User: The target is a PHP domain-containing protein from Bacillota.

Target sequence: MTYMFTKGDVALSYLFEMHFHTPYTSHCGQVKPEEALPKYKEMGYAGVVVTDHYYRDWFRDYKDLSWDEKAERWLAGYKKALDAGRECGIVVILGMEIRFNDNINDHLVYGIDEEFVYRNKELYDLTYEEFAELCRSQGLFFAQAHPFRDICSARDPKYLNGVEIYNGNMRWNSHNDVAKEFAKVNGLVGISGSDFHEWEDLARGGTYLNKCPKDSKELARLLFEKEIAGYKET

Starting nanobody sequence: EVQLVESGGGLVQPGGSLRLSCTASGMVPVSSDMGWYRQAPGNQRELAATILGDVREIYADSVKGRFTISRDKNTVYLQMNSLKPEDTAVYYCHLVIRGDFSPSEEYWGQGTQVTVSS

This is the structural model for those sequences.
């Protein structure tokens, strides 16, 4: 019987943190990437995907800034992490954790670059379905984060490419076993990440990729092609 | 509750320099904004300089090139060079603590006097 999740050779794979918040952009983040990324390198990670929070009030709190200035401010966490990764020798990739205006659920997006953020204003004003269509049209990988956390609920899976099957943030019960079954039943690609905010979250999750992506577009392609050797869970 | 303690004000001749500091008690997140507003007698309080989330400095046009803001953890500094009589004001430390999915909170210092006079 073939498992939904592909098993490759983990010994020849590249471990990526897929769910990481910086304190520069995610207000709830507590650990600078300058401090965290060297520790991820020591733990055998090849890369980290920065997935800072993206939602209406984050942007609207900057009343005196233009959109380009707000986008620059949002990207600051990624830019700080990118510099830190270059210094310690770890790949840093841009991603996003988006919440839409009418919903409490979070979604992970892979395949974006800085230009995408500047060009696409106020993405939180799109519906779930409209955002999914945007992702499809631009080859972006669209997943739901921690869908079975107590206040969350799984969104219609026909609009998803993937789902977070392991969320390593133990301050919340994410019901990771339910998320794995949800992925299996609906043919969704699994994501494992730490949902890193604090030192206790360090290196709890991760996704073993068959190749080492250098940017978000390469990462998205690997995910669409199911080039996943395995998942780290702690 | 967060408390802000300012220091470094005083009397200085035109062309002189002063360095203000402000330290916040307790935990101040990296994404917080820290800065300085000023108020001359009879005027409204106005921005002098602020640093957003420890990543982006914003200056009022009237102080650009003369003032430099910087931050080290819970402490914000304002280096004021080439001071003019027009810079005479009470300088107030300002802190904005932002939260994800919760309202931002503002805090103000008690103010420190800067007087630029021959």
């Amino acid at each position: 019987m073939t498992y939904m999740f592909t098993k490759g050779d983990v010994a020849l794979s590249y471990l990526f943190e897929m769910h990481f918040h910086t304190p520069y952009t995610s207000h709830c983040g507590q650990v600078k990437p300058e401090e965290a990324l060297p520790k991820y390198k020591e733990m055998g990670y090849a890369g980290v995907v920065v997935t800072d929070h993206y939602y209406r009030d984050w942007f609207r709190d900057y009343k005196d800034l233009s959109w380009d200035e707000k986008a620059e401010r949002w990207l600051a966490g990624y830019k700080k992490a990118l510099d830190a990764g270059r210094e310690c020798g770890i790949v840093v990739i841009l991603g996003m954790e988006i919440r839409f205006n009418d919903n409490i659920n979070d979604h992970l997006v892979y395949g974006i670059d800085e230009e995408f953020v500047y060009r696409n204003k106020e993405l939180y004003d799109l519906t779930y379905e409209e955002f999914a269509e945007l992702c499809r049209s631009q080859g972006l990988f669209f997943a739901q984060a921690h869908p079975f956390r107590d206040i969350c609920s799984a969104r219609d899976p026909k609009y998803l490419n993937g789902v977070e099957i392991y969320n390593g943030n133990m301050r919340w019960n994410s019901h990771n076993d339910v998320a794995k079954e949800f992925a299996k039943v609906n043919g969704l690609v699994g994501i494992s990440g730490s949902d890193f905010h604090e030192w206790e979250d360090l290196a709890r999750g991760g996704t073993y990729l068959n190749k080492c992506p250098k940017d978000s577009k390469e990462l998205a392609r690997l995910l669409f092609e199911k080039e996943i050797a395995g998942y780290k869970e702690t | 509750e967060v408390q802000l303690v300012e220091s470094g004000g005083g009397l200085v001749q035109p062309g002189g320099s002063l360095r203000l500091s402000c330290t916040a008690s307790g935990m101040v997140p990296v994404s917080s904004d820290m800065g300085w507003y000023r108020q001359a007698p009879g005027n409204q309080r106005e921005l002098a300089a602020t640093i957003l989330g420890d990543v982006r400095e914003i200056y009022a046009d009237s102080v650009k090139g003369r003032f430099t803001i910087s931050r080290d953890k819970n402490t914000v500094y304002l280096q004021m060079n080439s001071l003019k009589p027009e810079d005479t004001a009470v300088y107030y430390c300002h802190l904005v603590i932002r939260g994800d999915f919760s309202p931002s909170e503002e805090y103000w210092g008690q103010g420190t006097q800067v007087t630029v006079s021959s």

Reply: Every structure and effect on binding described here is a computed prediction, not a measurement.

User: The first step is Leu52Tyr in the binder's CDR2, numbering sequentially along each chain. Is that a stronger binder, a weaker binder or no change?

Reply: A weaker binder, by prediction. Leu52 only grazes target Tyr62, Leu65 and Arg73, whereas tyrosine packs against the first two. Binder Ser31 gains a backbone hydrogen bond with target Arg73, but binder Val55 loses target Tyr24 and Arg73, and binder Val30 loses target Lys32. Fitting the larger ring may cost more elsewhere than it earns locally. The starting sequence remains the working design.

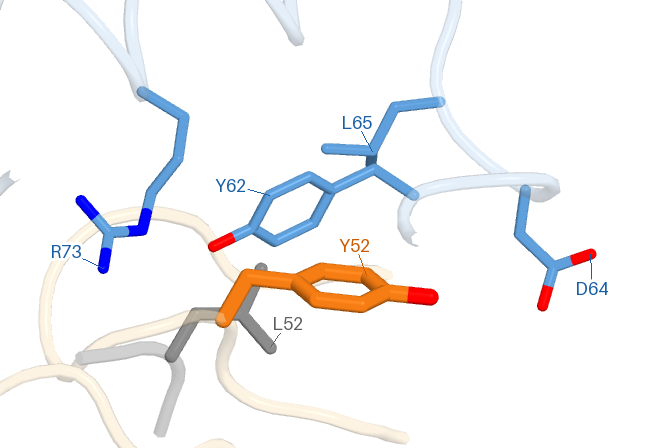
Leu52Tyr beside target Tyr62, Leu65 and Arg73, with the old side chain gray, the new one orange and target residues blue. Throughout, dashed lines are the polar contacts of just the one model drawn; some don't hold up in repeat predictions, and the text doesn't count them.

User: Would Arg98Leu + Asp100Met, in CDR3, be preferred over the working design?

Reply: No, the working design is predicted to bind far better. Arg98 lies against target His27 and Tyr62 and forms a salt bridge with Asp61. Binder Asp100 hydrogen-bonds to target Tyr55 and the backbone of His27 and Cys28. Hydrophobic replacements cannot supply those polar bonds, a plausible cause, though the variant has no reliable pose to inspect.

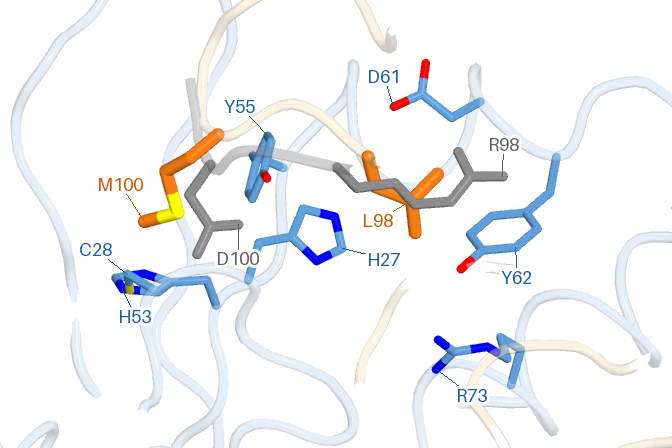
Arg98Leu + Asp100Met with target His27, Cys28, Tyr55, Asp61 and Tyr62.

User: Does Leu52Tyr + Phe101Tyr + Glu105Arg gain or lose affinity?

Reply: It loses a great deal of predicted affinity. Tyr52 again meets target Tyr62 and Leu65. In CDR3, Phe101 rests against target His53, Tyr55 and Arg99; tyrosine keeps the latter two contacts, adding a hydrogen bond to His53 and a backbone one with Tyr55. Binder position 105 has no lasting contact either way. Binder Ser31 again bonds with target Arg73, but loses its packing on His27, and binder Val55 leaves target Tyr24. Those losses may matter, but no single swap can be blamed.

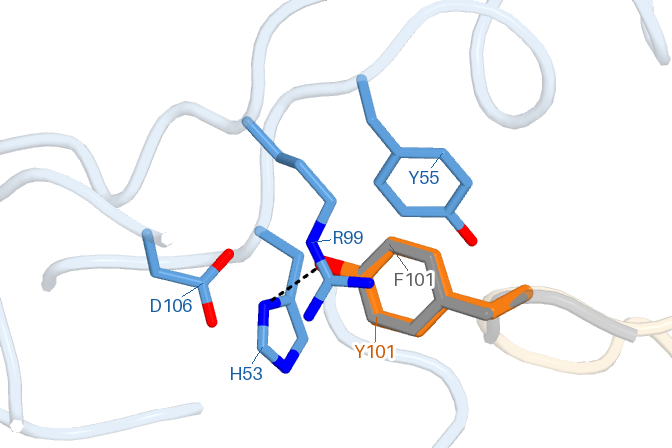
Phe101Tyr with target His53, Tyr55, Arg99 and Asp106.

User: Any binding penalty from Phe101Trp + Ser104Asp?

Reply: Yes, a large predicted penalty. Tryptophan touches the same target residues as phenylalanine: His53, Tyr55 and Arg99. Further along CDR3, Ser104's hydrogen bond to target Asp61 gives way to two negative charges side by side. Repulsion is a likely contributor, although the bulkier ring could also play a part.

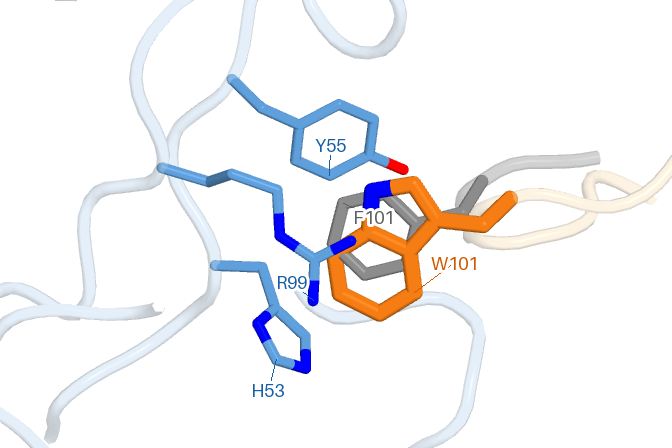
Phe101Trp with target His53, Tyr55 and Arg99.

User: Does Arg56Leu + Phe101Tyr hurt binding?

Reply: No, it is predicted to help, and this becomes the working design. In CDR2, Arg56 forms salt bridges with target Glu69 and Glu72; leucine instead packs against Glu72 and Arg73 on that helix. Charged residues have carbon-rich stems that can suit a hydrophobic neighbor. Binder Tyr101 hydrogen-bonds to target His53 while staying against Tyr55 and Arg99, and binder Ile58 picks up target Leu65. Either swap, or both, could account for the gain.

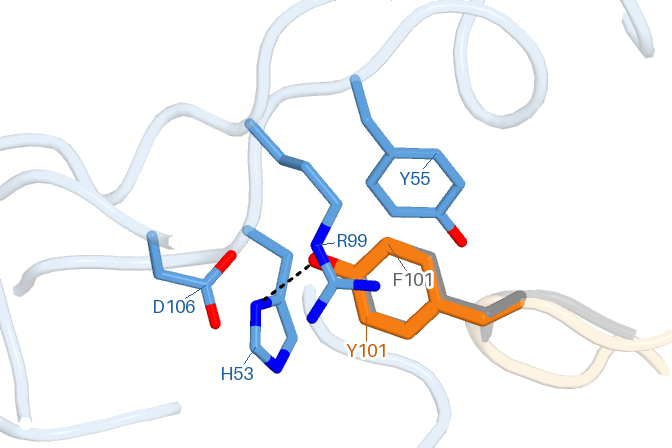
Phe101Tyr among target His53, Tyr55, Arg99 and Asp106.

User: Sort Ile58Leu into stronger, weaker or no change.

Reply: Essentially no change in predicted binding, so Ile58 stays. Isoleucine in this CDR2 position sits against target Leu65, while leucine only brushes Leu65 and Glu69. Binder Leu56 also loses its packing on target Glu72 and Arg73. The contacts do not explain why this costs so little.

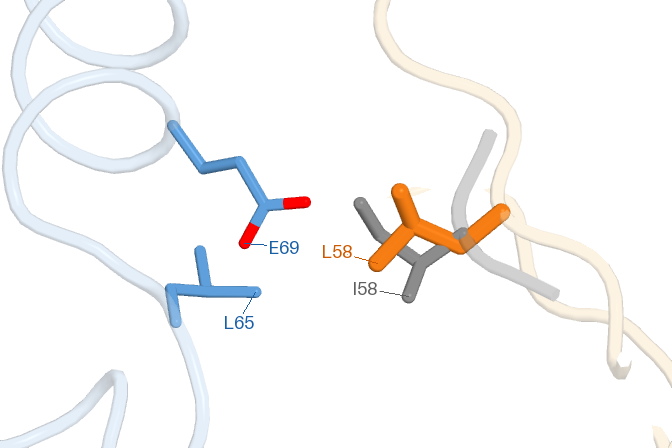
Ile58Leu with target Leu65 and Glu69.

User: Would Ser31Trp, in CDR1, be preferred for engaging the target?

Reply: No, the working design is expected to bind far better. Ser31 nestles against target His27 and hydrogen-bonds to it. Tryptophan gives that up to lie on target Pro23 and Tyr24, both of which binder Val30 loses. The big ring seems to displace a neighbor as well as remove a hydrogen bond, and a new contact between binder Ile58 and target Glu69 does not compensate.

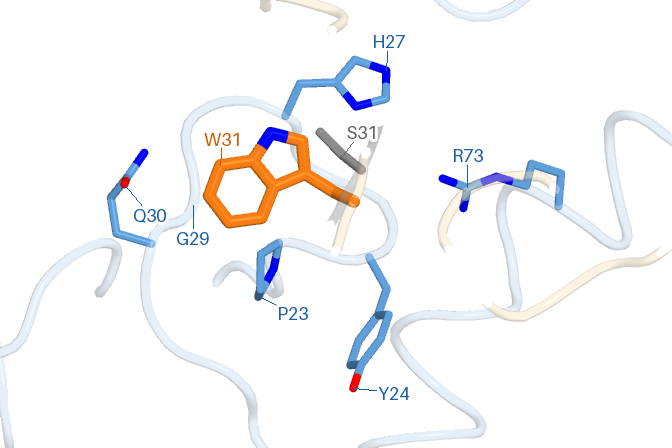
Ser31Trp with target Pro23, Tyr24 and His27.

User: Is affinity gained or lost with Ser31Arg + Leu56Phe + Asp100Leu?

Reply: Predicted affinity is lost, by a wide margin. The swaps replace both binder residues that hydrogen-bond to target His27, along with the leucine against target Glu72 and Arg73. Losing the polar hold on the His27 loop is a reasonable suspect, but the variant cannot be placed with confidence, so its contacts are unknown.

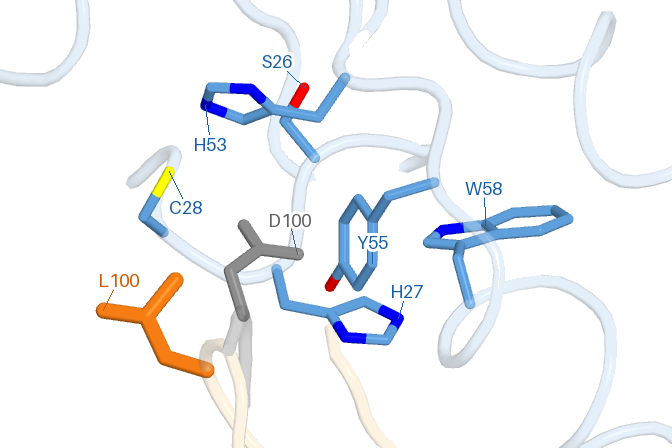
Asp100Leu with target His27, Cys28, His53 and Tyr55.

User: Is there a binding penalty from Pro29Arg + Glu57Pro + Gly99Arg?

Reply: None; the prediction is a bonus, and all three enter the working design. In CDR1, Pro29 has no stable contact, whereas arginine hydrogen-bonds to the backbone of target His27, Cys28 and Gly29 and leans on Cys28. Its long, donor-rich side chain suits exposed loop carbonyls. Binder position 57 stays without a steady partner, and position 99 only skims target His27 and Tyr55 before and after. Arg29 is the visible change, but the others might help by restricting loop flexibility.

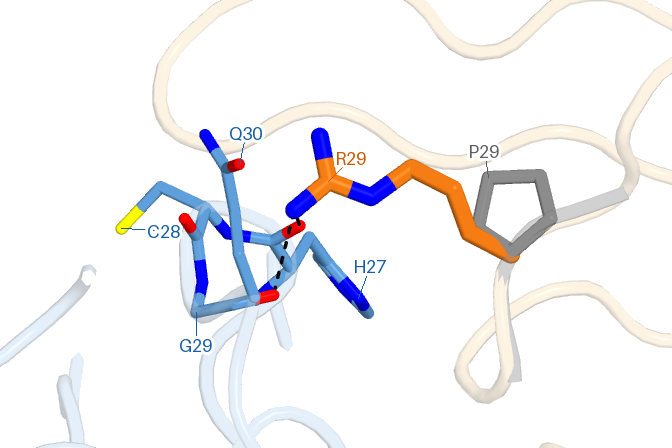
Pro29Arg with target His27, Cys28, Gly29 and Gln30.

User: Does Leu56Tyr + Arg98Ile + Tyr101Val hurt binding?

Reply: Yes, it hurts modelled binding badly. Three contacting residues change together: Leu56 against target Glu72 and Arg73, Arg98 against target His27 and Tyr62, and Tyr101 against target His53, Tyr55 and Arg99. Valine has neither tyrosine's ring nor its hydroxyl, and isoleucine lacks arginine's reach and charge. With no trustworthy pose, these remain possible reasons only.

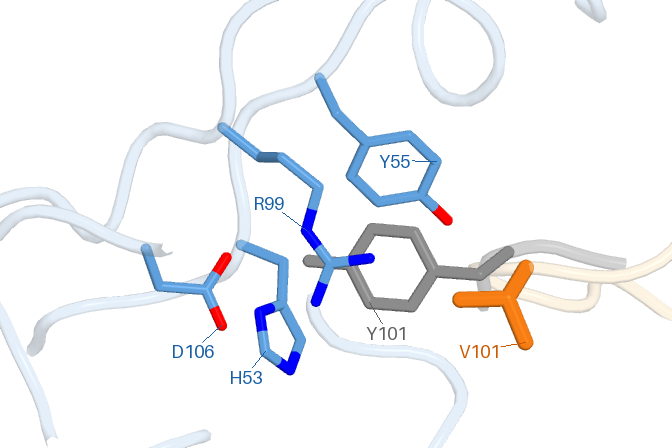
Tyr101Val, laid onto the earlier design's pose, with target His53, Tyr55 and Arg99.

User: Where does Leu52Ile + Val55Ile fall: stronger, weaker or unchanged?

Reply: Far weaker, by prediction. Leu52 by now packs against target Tyr62 and Leu65, as does isoleucine. Val55 contacts target Tyr24, Arg73, Ala76 and Lys80, but isoleucine keeps only Tyr24 and Ala76, and binder Leu56 also loses Arg73. The site may be too snug for an extra carbon, though altered branching at position 52 could contribute.

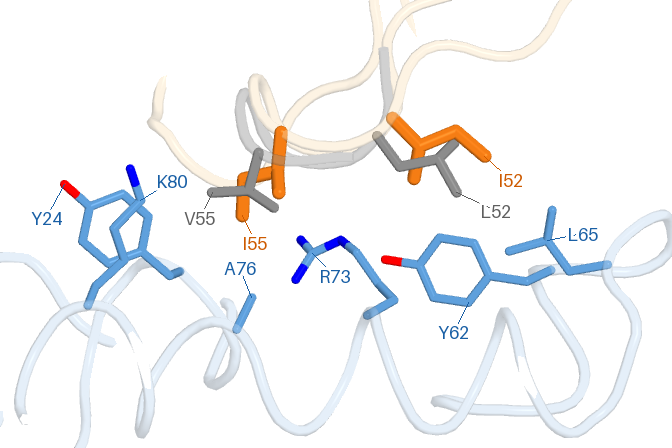
Leu52Ile + Val55Ile with target Tyr24, Tyr62, Leu65, Arg73, Ala76 and Lys80.

User: Would Val55Gly be preferred over the working design?

Reply: No, the working design has far better computed binding. Glycine abandons valine's packing against target Tyr24, Arg73, Ala76 and Lys80, and binder Leu52 trades target Leu65 for Arg73. Salt bridges appear from binder Asp54 to target Arg73 and from binder Arg98 to target Asp61, but apparently cannot replace a well-fitted hydrophobic side chain.

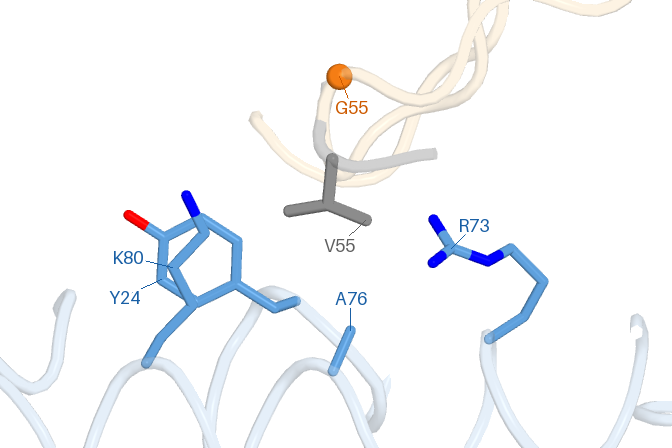
Val55Gly with target Tyr24, Arg73, Ala76 and Lys80.

User: Does Leu52Tyr gain or lose affinity relative to the current working design?

Reply: It gains predicted affinity and is carried forward. Tyrosine lies against target Tyr62 and Leu65, as leucine does, and binder Ile58 adds a contact with target Glu69. Unlike in the first step, binder Val55 keeps target Tyr24 and Arg73. The intervening swaps may have seated CDR2 so that the ring now fits: the same swap can have opposite effects in different backgrounds.

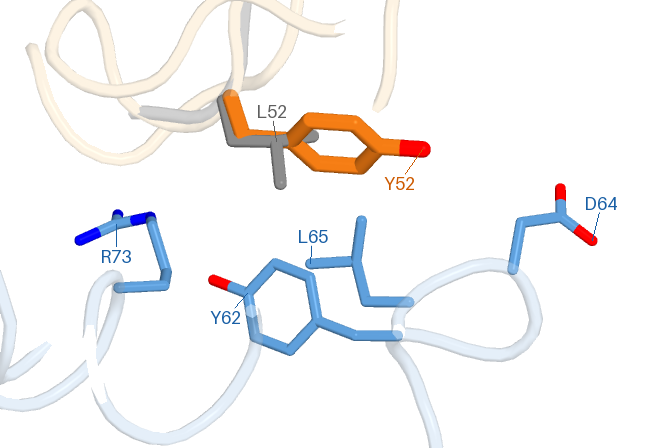
Leu52Tyr with target Tyr62, Asp64, Leu65 and Arg73.

User: Any binding penalty from Arg29Ser + Ile58Lys?

Reply: None predicted, and no bonus either, so neither swap is kept. Serine drops Arg29's hydrogen bond to the backbone of target His27. Ile58 touches target Leu65 and Glu69; lysine leaves Leu65, forms a salt bridge with Glu69 and hydrogen-bonds to the backbone of Asp64. Binder Leu56 loses target Arg73. Gains and losses may cancel.

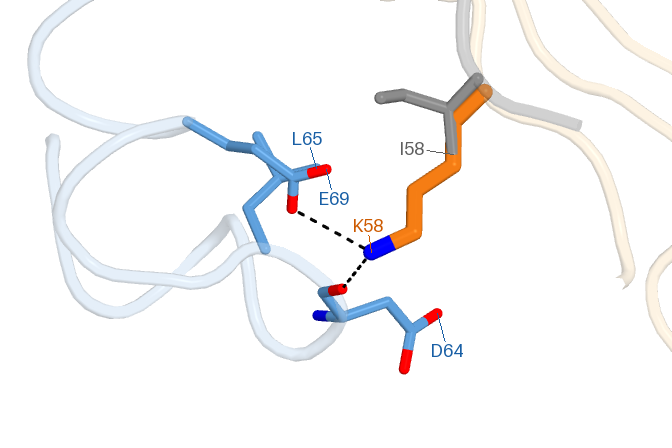
Ile58Lys with target Asp64, Leu65 and Glu69.

User: Which design is best overall?

Reply: The one carrying Pro29Arg + Leu52Tyr + Arg56Leu + Glu57Pro + Gly99Arg + Phe101Tyr. It is predicted to bind far better than the start, with a confidently modelled interface.

Final sequence: EVQLVESGGGLVQPGGSLRLSCTASGMVRVSSDMGWYRQAPGNQRELAATIYGDVLPIYADSVKGRFTISRDKNTVYLQMNSLKPEDTAVYYCHLVIRRDYSPSEEYWGQGTQVTVSS

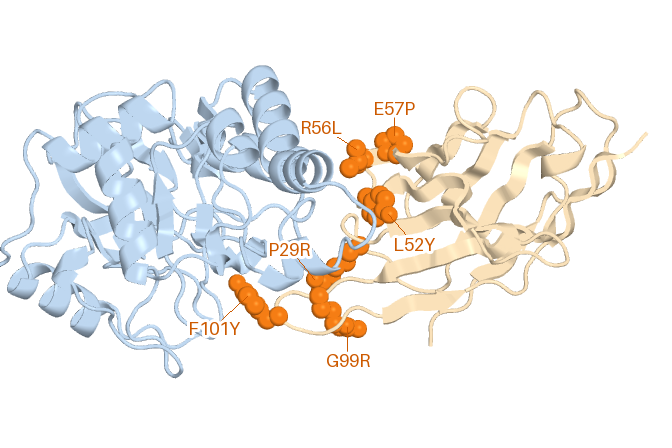
The whole final complex, with the target pale blue, the binder pale orange and side chains that differ from the start as orange spheres.

User: What does this target want from a binder?

Reply: The predictions favor polar partners for the target's His27 loop: a small serine at binder position 31 and aspartate at 100, with Arg98 packed alongside and Val30 against target Pro23 and Tyr24. Binder Arg29 reaches that loop too, but is dispensable when Lys58 arrives with its replacement. At binder position 101 they favor an aromatic ring against target Tyr55 and Arg99, with tyrosine adding a hydrogen bond to His53.

In CDR2 they favor fitted packing: valine at 55 between target Tyr24, Arg73 and Ala76, leucine at 56 against target Glu72 and Arg73, and tyrosine at 52 against target Tyr62 and Leu65, provided the other retained swaps are present. Position 58 is more tolerant.

They argue against a bulky residue at 31 or removing the side chain at 55. Less certainly, because those swaps come in combinations, they also disfavor enlarging 55, hydrophobic replacements at 98 and 100, losing the ring at 101, and a negative charge at 104 beside target Asp61.